Student: The target is the YdbL-like protein DUF1318 from Desulfotignum: MRIKQWALYTIIGIAAVLTLADSVPAQGIKERMKERLPVIAQLKTQGIVGENNRGYLDFVGNEKTHEALIAQENQDRKTVYAHIAKQQNTSLSVVEKNRALQLIERAAPGTYVQMPDGTWVQK

The starting minibinder is: DEIEEEIEDAMEEIEDLFDELEEAMKDLGNPFELVVLWWLLEDVLEALMMLLMSADGGDRRRRRRRLRRARRRVRRIRRALRRILR

The predicted pose of the binder on its target:
């Protein structure tokens, strides 16, 4: 039966995706991250968001704008970190902290970053 | 201003390199090494956007230094990509 065969391929495809979900980022994640870059760059320039010591964006002060965009970015980052953790046979926490250290080193001047000891500094 | 045009040119070079990287990732299934290069390239693009947004009377020498550093980062990423794809 064509319907049963199609449903079986869909079930197998879903299972394969679930098996690989933590190891391969979806193509849409990369596109979404690029599309958010102009807004994130603006918020960093204004001192509204910075990079925390777990590799995520966080609000630095009391002004909180674009909260949904920031939450979406952090969700996509977590998906990518989980993919890398699976590939490297390590924990999510290790990947998060390593990315945070890289961001501290490479953040543009003026960016707020959280140091490993939890203190916030401006680059 | 002429530095702004140079920043935009560098951003265009980055978009071309994103296209190359995305093609490689389709072919190879998003291996860790390519994901890291994609992150680094995204970081440089963000830095250039922030540099462009700070055009309001910033130190011209400092802005040129930031632009040169960003272009060096792009060249290093491109070389690493070529090495992986060999």
């Amino acid at each position: 039966m064509r319907i049963k065969q199609w449903a079986l391929y869909t079930i197998i495809g879903i299972a394969a995706v679930l098996t690989l979900a933590d190891s391969v980022p979806a193509q849409g994640i990369k596109e979404r991250m690029k599309e958010r870059l102009p807004v994130i760059a603006q918020l960093k320039t204004q001192g509204i968001v910075g990079e925390n010591n777990r590799g995520y964006l966080d609000f630095v002060g009391n002004e909180k704008t674009h909260e949904a965009l920031i939450a979406q970015e952090n969700q996509d980052r977590k998906t990518v970190y989980a993919h890398i953790a699976k590939q490297q046979n390590t924990s999510l926490s290790v990947v998060e902290k390593n990315r945070a250290l890289q961001l501290i080193e490479r953040a543009a001047p003026g960016t707020y970053v959280q140091m490993p000891d939890g203190t916030w500094v401006q680059k | 201003d002429e530095i702004e045009e140079e920043i935009e040119d560098a951003m265009e070079e980055i978009e071309d390199l994103f296209d190359e990287l995305e093609e490689a990732m389709k072919d190879l299934g998003n291996p860790f090494e390519l994901v890291v290069l994609w992150w680094l390239l995204e970081d440089v693009l963000e830095a250039l956007m922030m540099l462009l947004m700070s055009a309001d009377g910033g130190d011209r020498r400092r802005r040129r230094r930031r632009l040169r550093r960003a272009r060096r980062r792009v060249r290093r990423i491109r070389r690493a990509l070529r090495r992986i794809l060999r």

Tutor: All structures and binding effects discussed here are computed, not measured.

Student: The first variant changes the binder's second helix: Phe32 to Met, Trp39 to Glu and Glu42 to Asn. What happens?

Tutor: On the target, Phe32 touches Ile84, Gln87 and Gln88, Trp39 covers Val80, Tyr81 and Arg99, and Glu42 meets Leu37. The variant comes out far behind in the prediction, with no reliable placement. A charge facing the greasy Val80 may be costly.

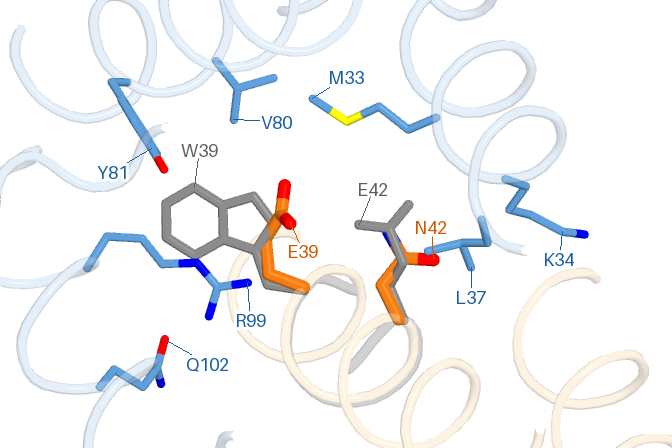
Trp39 to Glu and Glu42 to Asn, overlaid on the earlier pose near target Leu37, Val80 and Tyr81, with old side chains gray, new ones orange and target residues blue. Dashes in these pictures mark polar contacts in a single prediction; the text follows the consensus of the predictions, so the two can differ.

Student: What about Phe32 to Arg, Asp43 to Met and Arg66 to Gly?

Tutor: Phe32 lies on target Ile84, Asp43 forms a salt bridge with target Arg99, and Arg66, in the third helix, touches target Pro109. This underperforms badly in silico, leaving the binding mode uncertain. Losing both aromatic packing and a charge pair could explain it.

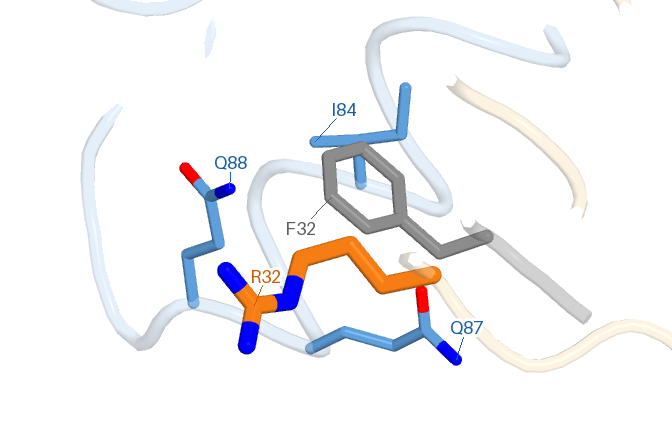
Phe32 to Arg, beside target Ile84, Gln87 and Gln88.

Student: And Glu22 to Phe, Val35 to Ile and Met50 to Thr?

Tutor: Glu22, in the first helix, grazes target Lys34. Val35 meets target Ile84, and Met50 spans target Ala41, Lys44 and Ala108. The variant comes out behind in the prediction. Ile35 keeps its partner and Phe22 only brushes target Gln27, while Thr50 retains just Ala108, probably for lack of reach.

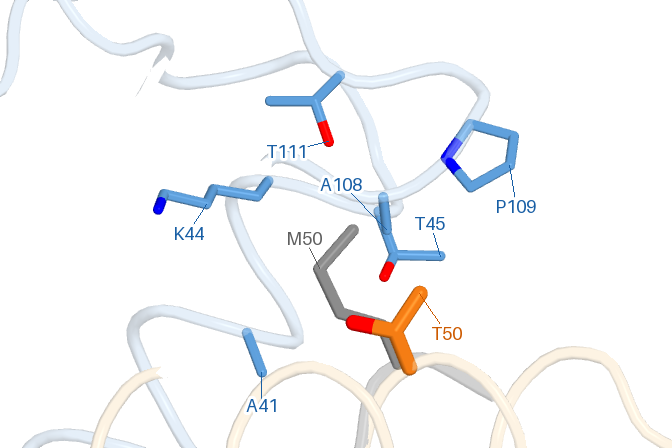
Met50 to Thr, near target Ala41, Lys44 and Ala108.

Student: How do Trp38 to Glu, Trp39 to Leu and Glu46 to Leu fare?

Tutor: Trp38 rests on target Lys30 and Met33, and Trp39 on the Val80 patch. Glu46 lies along target Leu37 and Ala41 and pairs with Lys44. Together they underperform severely in silico. No dependable complex emerges, so the loss cannot be assigned to one replacement.

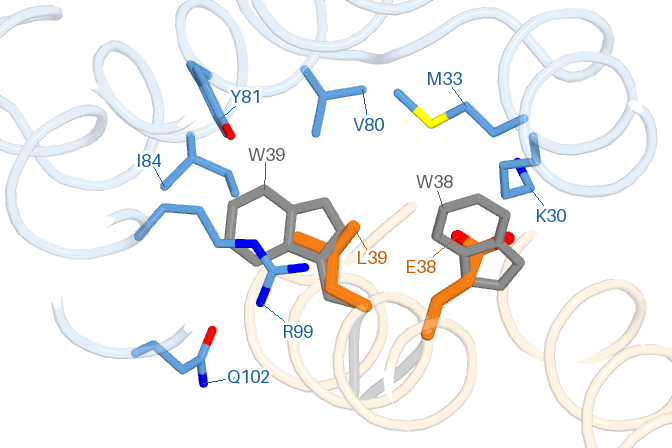
Trp38 to Glu and Trp39 to Leu, overlaid on the earlier pose near target Lys30, Met33 and Val80.

Student: Suppose we take Asn30 to Phe, Val35 to Ala and Glu46 to Leu.

Tutor: Asn30, in a loop, hydrogen-bonds to target Lys30 and makes backbone hydrogen bonds with His83 and Gln87. Val35 touches target Ile84, and Glu46 pairs with target Lys44. The prediction puts this far behind. Phe30 trades those bonds for contact with target Ala26, Ala35 falls short of Ile84, and Leu46 adds target Ile40 but loses the salt bridge. Greasy contact seems a poor substitute for these polar links.

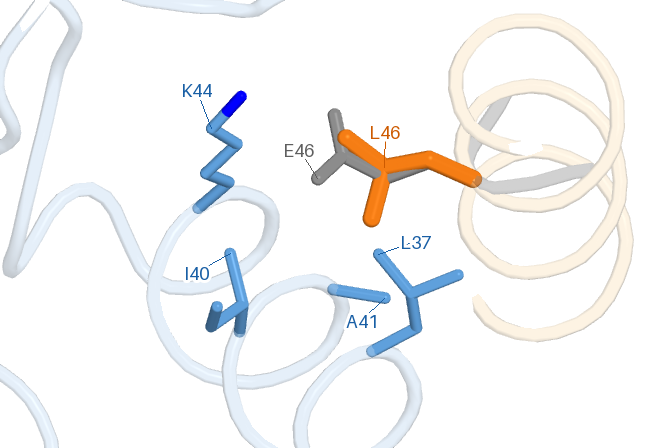
Glu46 to Leu, against target Leu37, Ile40, Ala41 and Lys44.

Student: What follows from Pro31 to Ala, Leu45 to Phe and Met49 to Glu?

Tutor: Pro31 skims target Gln87, Leu45 touches target Leu37, and Met49 covers Leu37, Pro38 and Ala41. The variant underperforms in silico. Ala31 and Phe45 keep the same partners, but Glu49 retains only Pro38. A carboxylate probably suits this nonpolar patch poorly.

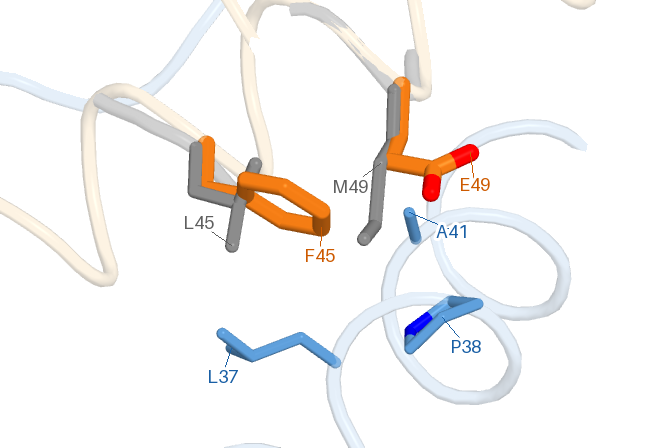
Leu45 to Phe and Met49 to Glu, by target Leu37, Pro38 and Ala41.

Student: Consider Glu15 to Ala, Leu40 to Pro and Glu46 to Asp.

Tutor: Glu15 and Glu46 pair with target Lys34 and Lys44 respectively, and Leu40 leans on target Gln102 and Arg106. This comes out far behind in the prediction, without a trustworthy pose. Proline may distort the second helix, and aspartate may be too short for Lys44.

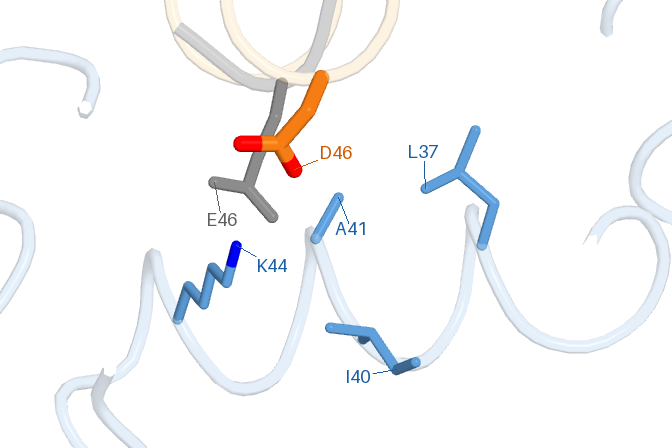
Glu46 to Asp, near target Leu37, Ala41 and Lys44.

Student: What about Asn30 to His, Trp39 to Ala and Glu42 to Trp?

Tutor: The old residues meet target Lys30, Val80 and Leu37, respectively. In silico the variant underperforms by a wide margin, and the binder shifts. Trp42 spreads over target Met33, Lys34 and Leu37, but His30 merely grazes target Thr19 and Ala39 has no lasting partner. The added bulk apparently cannot repay those losses.

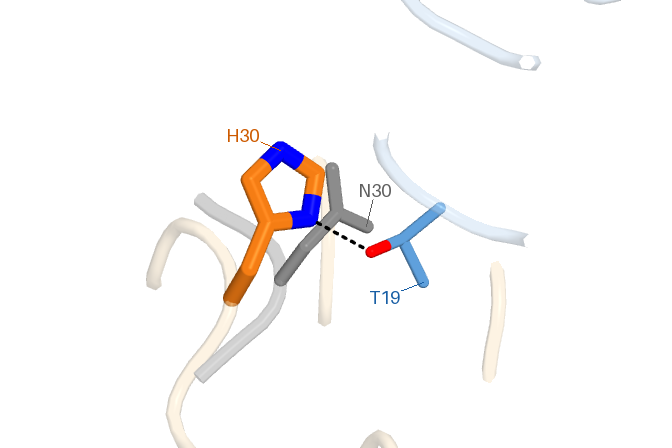
Asn30 to His near target Thr19, with the old binder overlaid on the new pose.

Student: And Leu40 to Ile, Glu42 to Trp and Asp43 to Lys?

Tutor: Leu40 contacts target Gln102 and Arg106, Glu42 target Leu37, and Asp43 target Arg99. The variant lands far behind in the prediction, its placement unresolved. Lys43 would put a positive charge beside Arg99, likely turning attraction into repulsion.

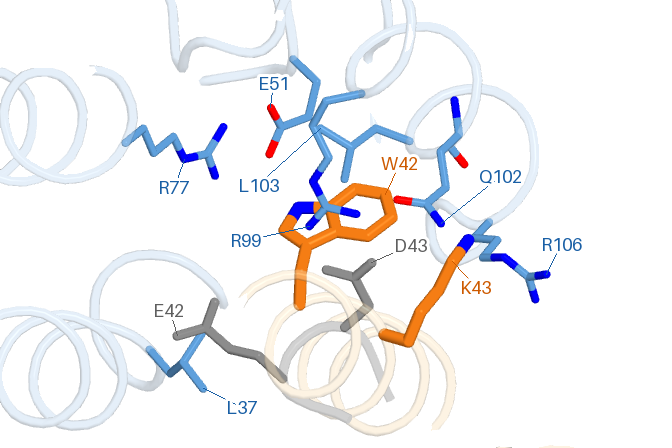
Glu42 to Trp and Asp43 to Lys, overlaid on the earlier pose near target Leu37 and Arg99.

Student: How about Phe32 to Trp, Glu46 to Met and Arg66 to Met?

Tutor: Phe32 sits among target Ile84, Gln87 and Gln88, Glu46 pairs with target Lys44, and Arg66 touches target Pro109. These underperform heavily in silico. The binder moves, and although Met66 keeps Pro109, Trp32 holds only Ile84 and Met46 loses Lys44. Ring size and the missing charge may both matter.

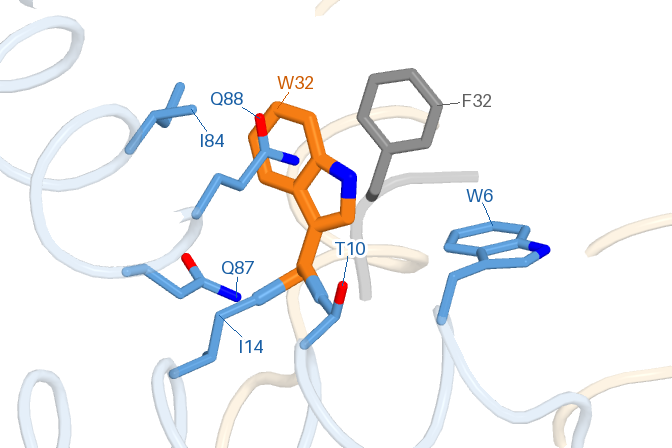
Phe32 to Trp, near target Ile84, Gln87 and Gln88.

Student: What of Glu42 to Asp, Asp43 to Ser and Met49 to Phe?

Tutor: Glu42 and Met49 share target Leu37, while Asp43 pairs with target Arg99. The prediction leaves this far behind, with no convincing complex. Serine cannot form that salt bridge, which is one possible cause.

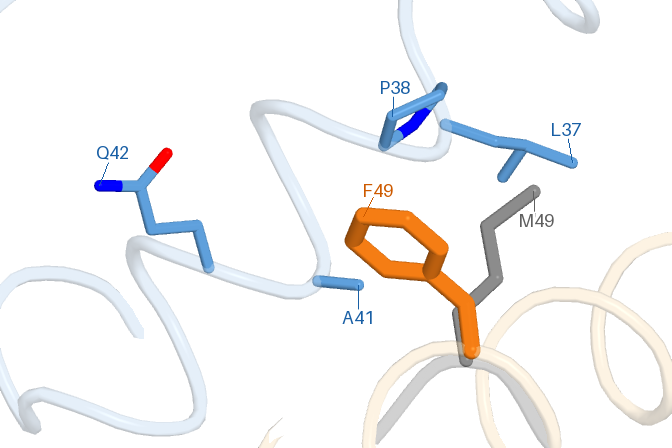
Met49 to Phe, overlaid on the earlier pose near target Leu37, Pro38 and Ala41.

Student: Take Glu15 to Asn, Glu22 to Ile and Met25 to Trp.

Tutor: All lie in the first helix, where Glu15 pairs with target Lys34, Glu22 grazes it, and Met25 touches target Lys30. The variant greatly underperforms in silico. Trp25 stays on Lys30, but the pose changes, Asn15 scarcely reaches Lys34 and Ile22 loses touch. Removing both acids near that lysine plausibly hurts.

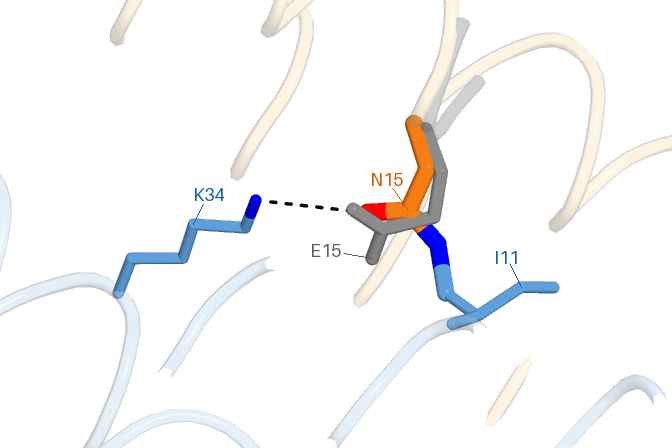
Asn replacing Glu15 near target Ile11 and Lys34, with the old binder overlaid on the new pose.

Student: And Phe18 to Val, Leu45 to Tyr and Met49 to Ile?

Tutor: Phe18 lies against target Lys34, Leu45 against target Leu37, and Met49 across Leu37, Pro38 and Ala41. This comes out a long way behind in the prediction. Tyr45 keeps Leu37, but Val18 disengages, Ile49 retains only Ala41, and Glu15's salt bridge disappears. The short, branched side chains probably cover too little.

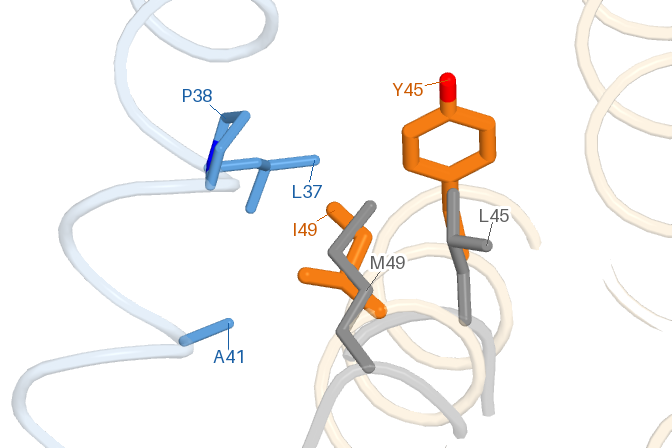
Leu45 to Tyr and Met49 to Ile, by target Leu37, Pro38 and Ala41.

Student: What do Trp39 to Val, Leu40 to His and Met49 to Phe give?

Tutor: The originals touch the target around Val80, Arg106 and Pro38, respectively. In silico this underperforms sharply, and no clear pose forms. Valine and histidine both favor helices less than leucine does, but the cause is uncertain.

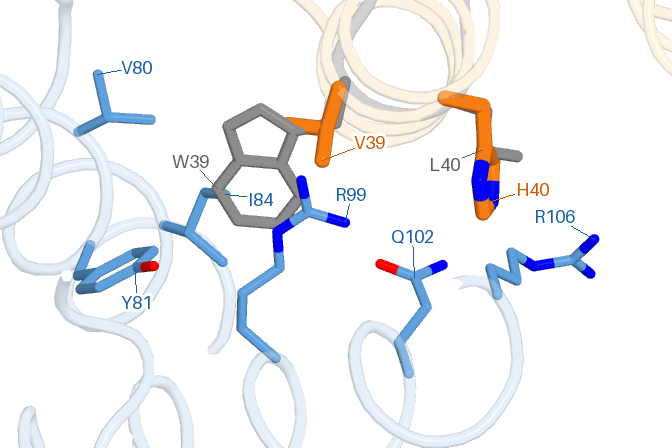
Trp39 to Val and Leu40 to His, overlaid on the earlier pose near target Val80, Arg99 and Arg106.

Student: Now Asp43 to Glu, Glu46 to Leu and Met50 to Trp?

Tutor: Asp43 and Glu46 pair with target Arg99 and Lys44, and Met50 fits between target Ala41 and Ala108. The variant falls far behind in the prediction, lacking a credible placement. Position 46 again loses its charge, and tryptophan may crowd its site.

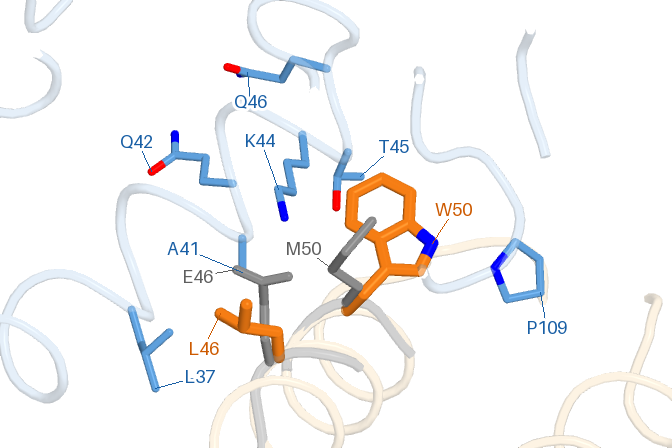
Glu46 to Leu and Met50 to Trp, overlaid on the earlier pose near target Ala41 and Lys44.

Student: What about Asn30 to Asp, Met49 to Tyr and Arg76 to Ser?

Tutor: Asn30 hydrogen-bonds to target Lys30, Met49 covers target Leu37, Pro38 and Ala41, and Arg76 has no regular partner. This outperforms the starting design in silico and becomes the running best, so all three carry forward. Asp30 forms a salt bridge with Lys30, Tyr49 lies on Leu37 and Pro38, and Ser76 stays clear of the target. Adding charge without changing shape at position 30 may help, though its share cannot be separated.

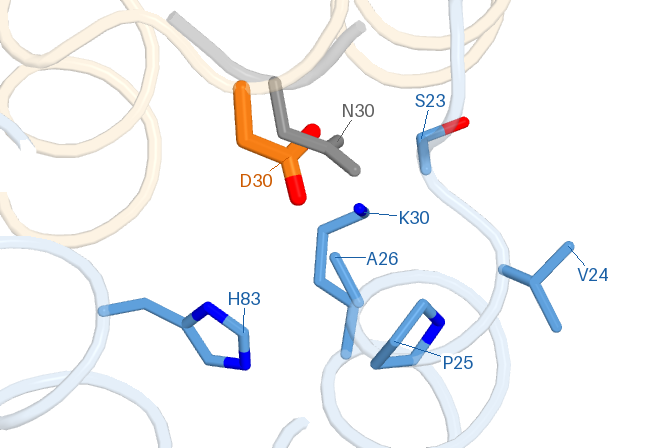
Asn30 to Asp, near target Ala26, Lys30 and His83.

Student: From there, what about Glu42 to Leu, Met50 to Ile and Met53 to Asp?

Tutor: Glu42 touches target Leu37, Met50 target Ala41, Lys44 and Ala108, and Met53 target Pro38, Ala41 and Gln42. The variant comes out about level in the prediction and is not kept. In a shifted pose, Leu42 adds target Met33 and Lys34, while Ile50 loses Lys44 and Asp53 makes only glancing contact. Gains and losses may cancel.

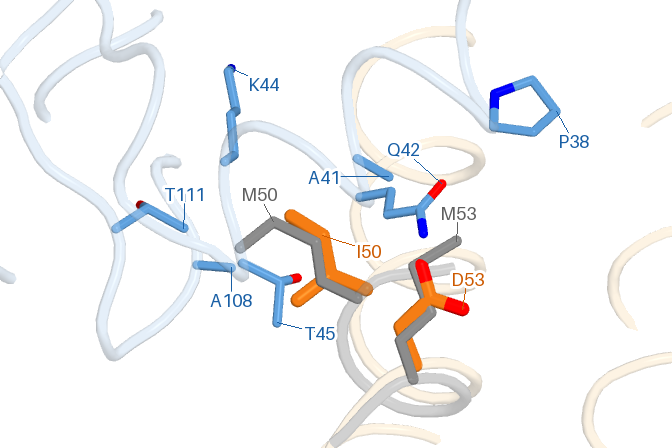
Met50 to Ile and Met53 to Asp, near target Ala41, Gln42 and Ala108.

Student: And Glu15 to Gln, Glu22 to Asp and Tyr49 to Ala?

Tutor: In the running best, both glutamates pair with target Lys34, and Tyr49 covers target Leu37 and Pro38. The variant underperforms drastically in silico, with no settled pose. Alanine would likely leave that patch bare, while the other replacements may weaken the pairing with Lys34.

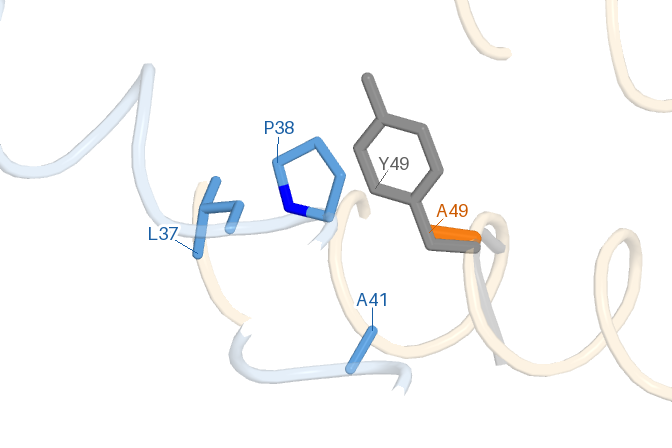
Tyr49 to Ala, overlaid on the earlier pose near target Leu37, Pro38 and Ala41.

Student: How about Lys26 to Asp, Trp38 to Phe and Trp39 to Leu?

Tutor: Lys26 brushes target Gln27, Trp38 rests on target Lys30 and Met33, and Trp39 on target Val80, Tyr81 and Arg99. This comes out ahead of the running best in the prediction, and all three are kept. Asp26 adds a salt bridge to Lys30, Phe38 lies on Lys30 and target Lys34, and Leu39 holds Val80 and Arg99, although Glu15's salt bridge is lost. Reversing a charge near Lys30 plausibly helps. Leu39 also appeared in a poor variant, which suggests its companions caused that loss.

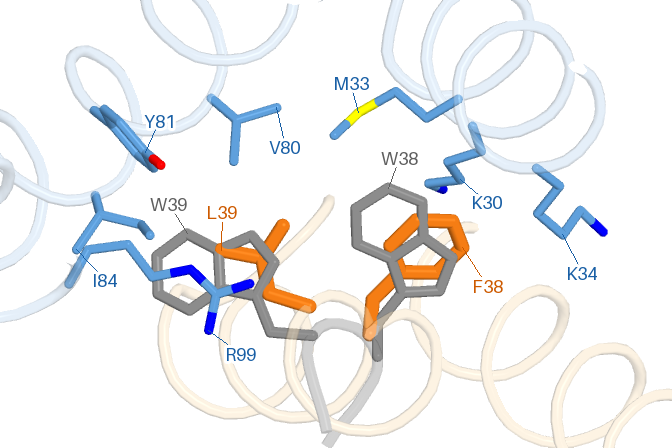
Trp38 to Phe and Trp39 to Leu, near target Lys30, Lys34, Val80 and Arg99.

Student: Which design is best overall?

Tutor: That last variant, which comes out far ahead of the start in the prediction and has a confidently modelled interface: DEIEEEIEDAMEEIEDLFDELEEAMDDLGDPFELVVLFLLLEDVLEALYMLLMSADGGDRRRRRRRLRRARRRVRSIRRALRRILR

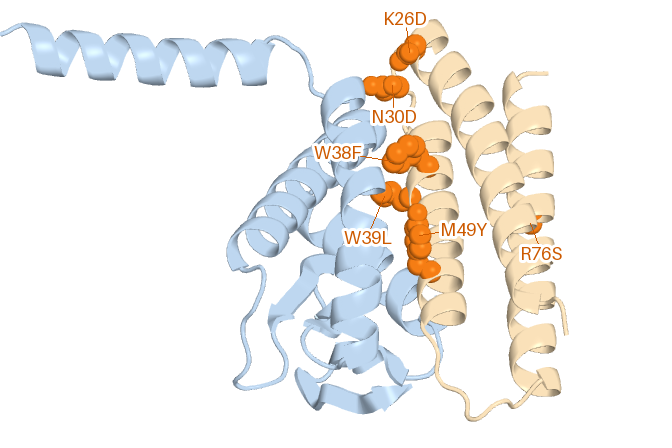
The final complex, with the target pale blue, the binder pale orange and side chains that differ from the start as orange spheres.

Student: So what does this target want from a binder?

Tutor: The predictions favor acids facing its positive residues: binder Asp26 and Asp30 at Lys30, Glu22 at Lys34, Asp43 at Arg99 and Glu46 at Lys44. Between these they favor nonpolar packing: Phe18 and Phe38 along the lysines, Phe32 and Val35 on Ile84, Leu39 on Val80, Leu45 and Tyr49 around Leu37, and Met50 and Met53 near Ala41. Neither position 38 nor 39 needs tryptophan.

They disfavor replacing Phe32, Asp43 or Glu46, putting proline in the second helix, and placing tiny or acidic side chains at 39 or 49. Because replacements always came in groups, these preferences remain inferences.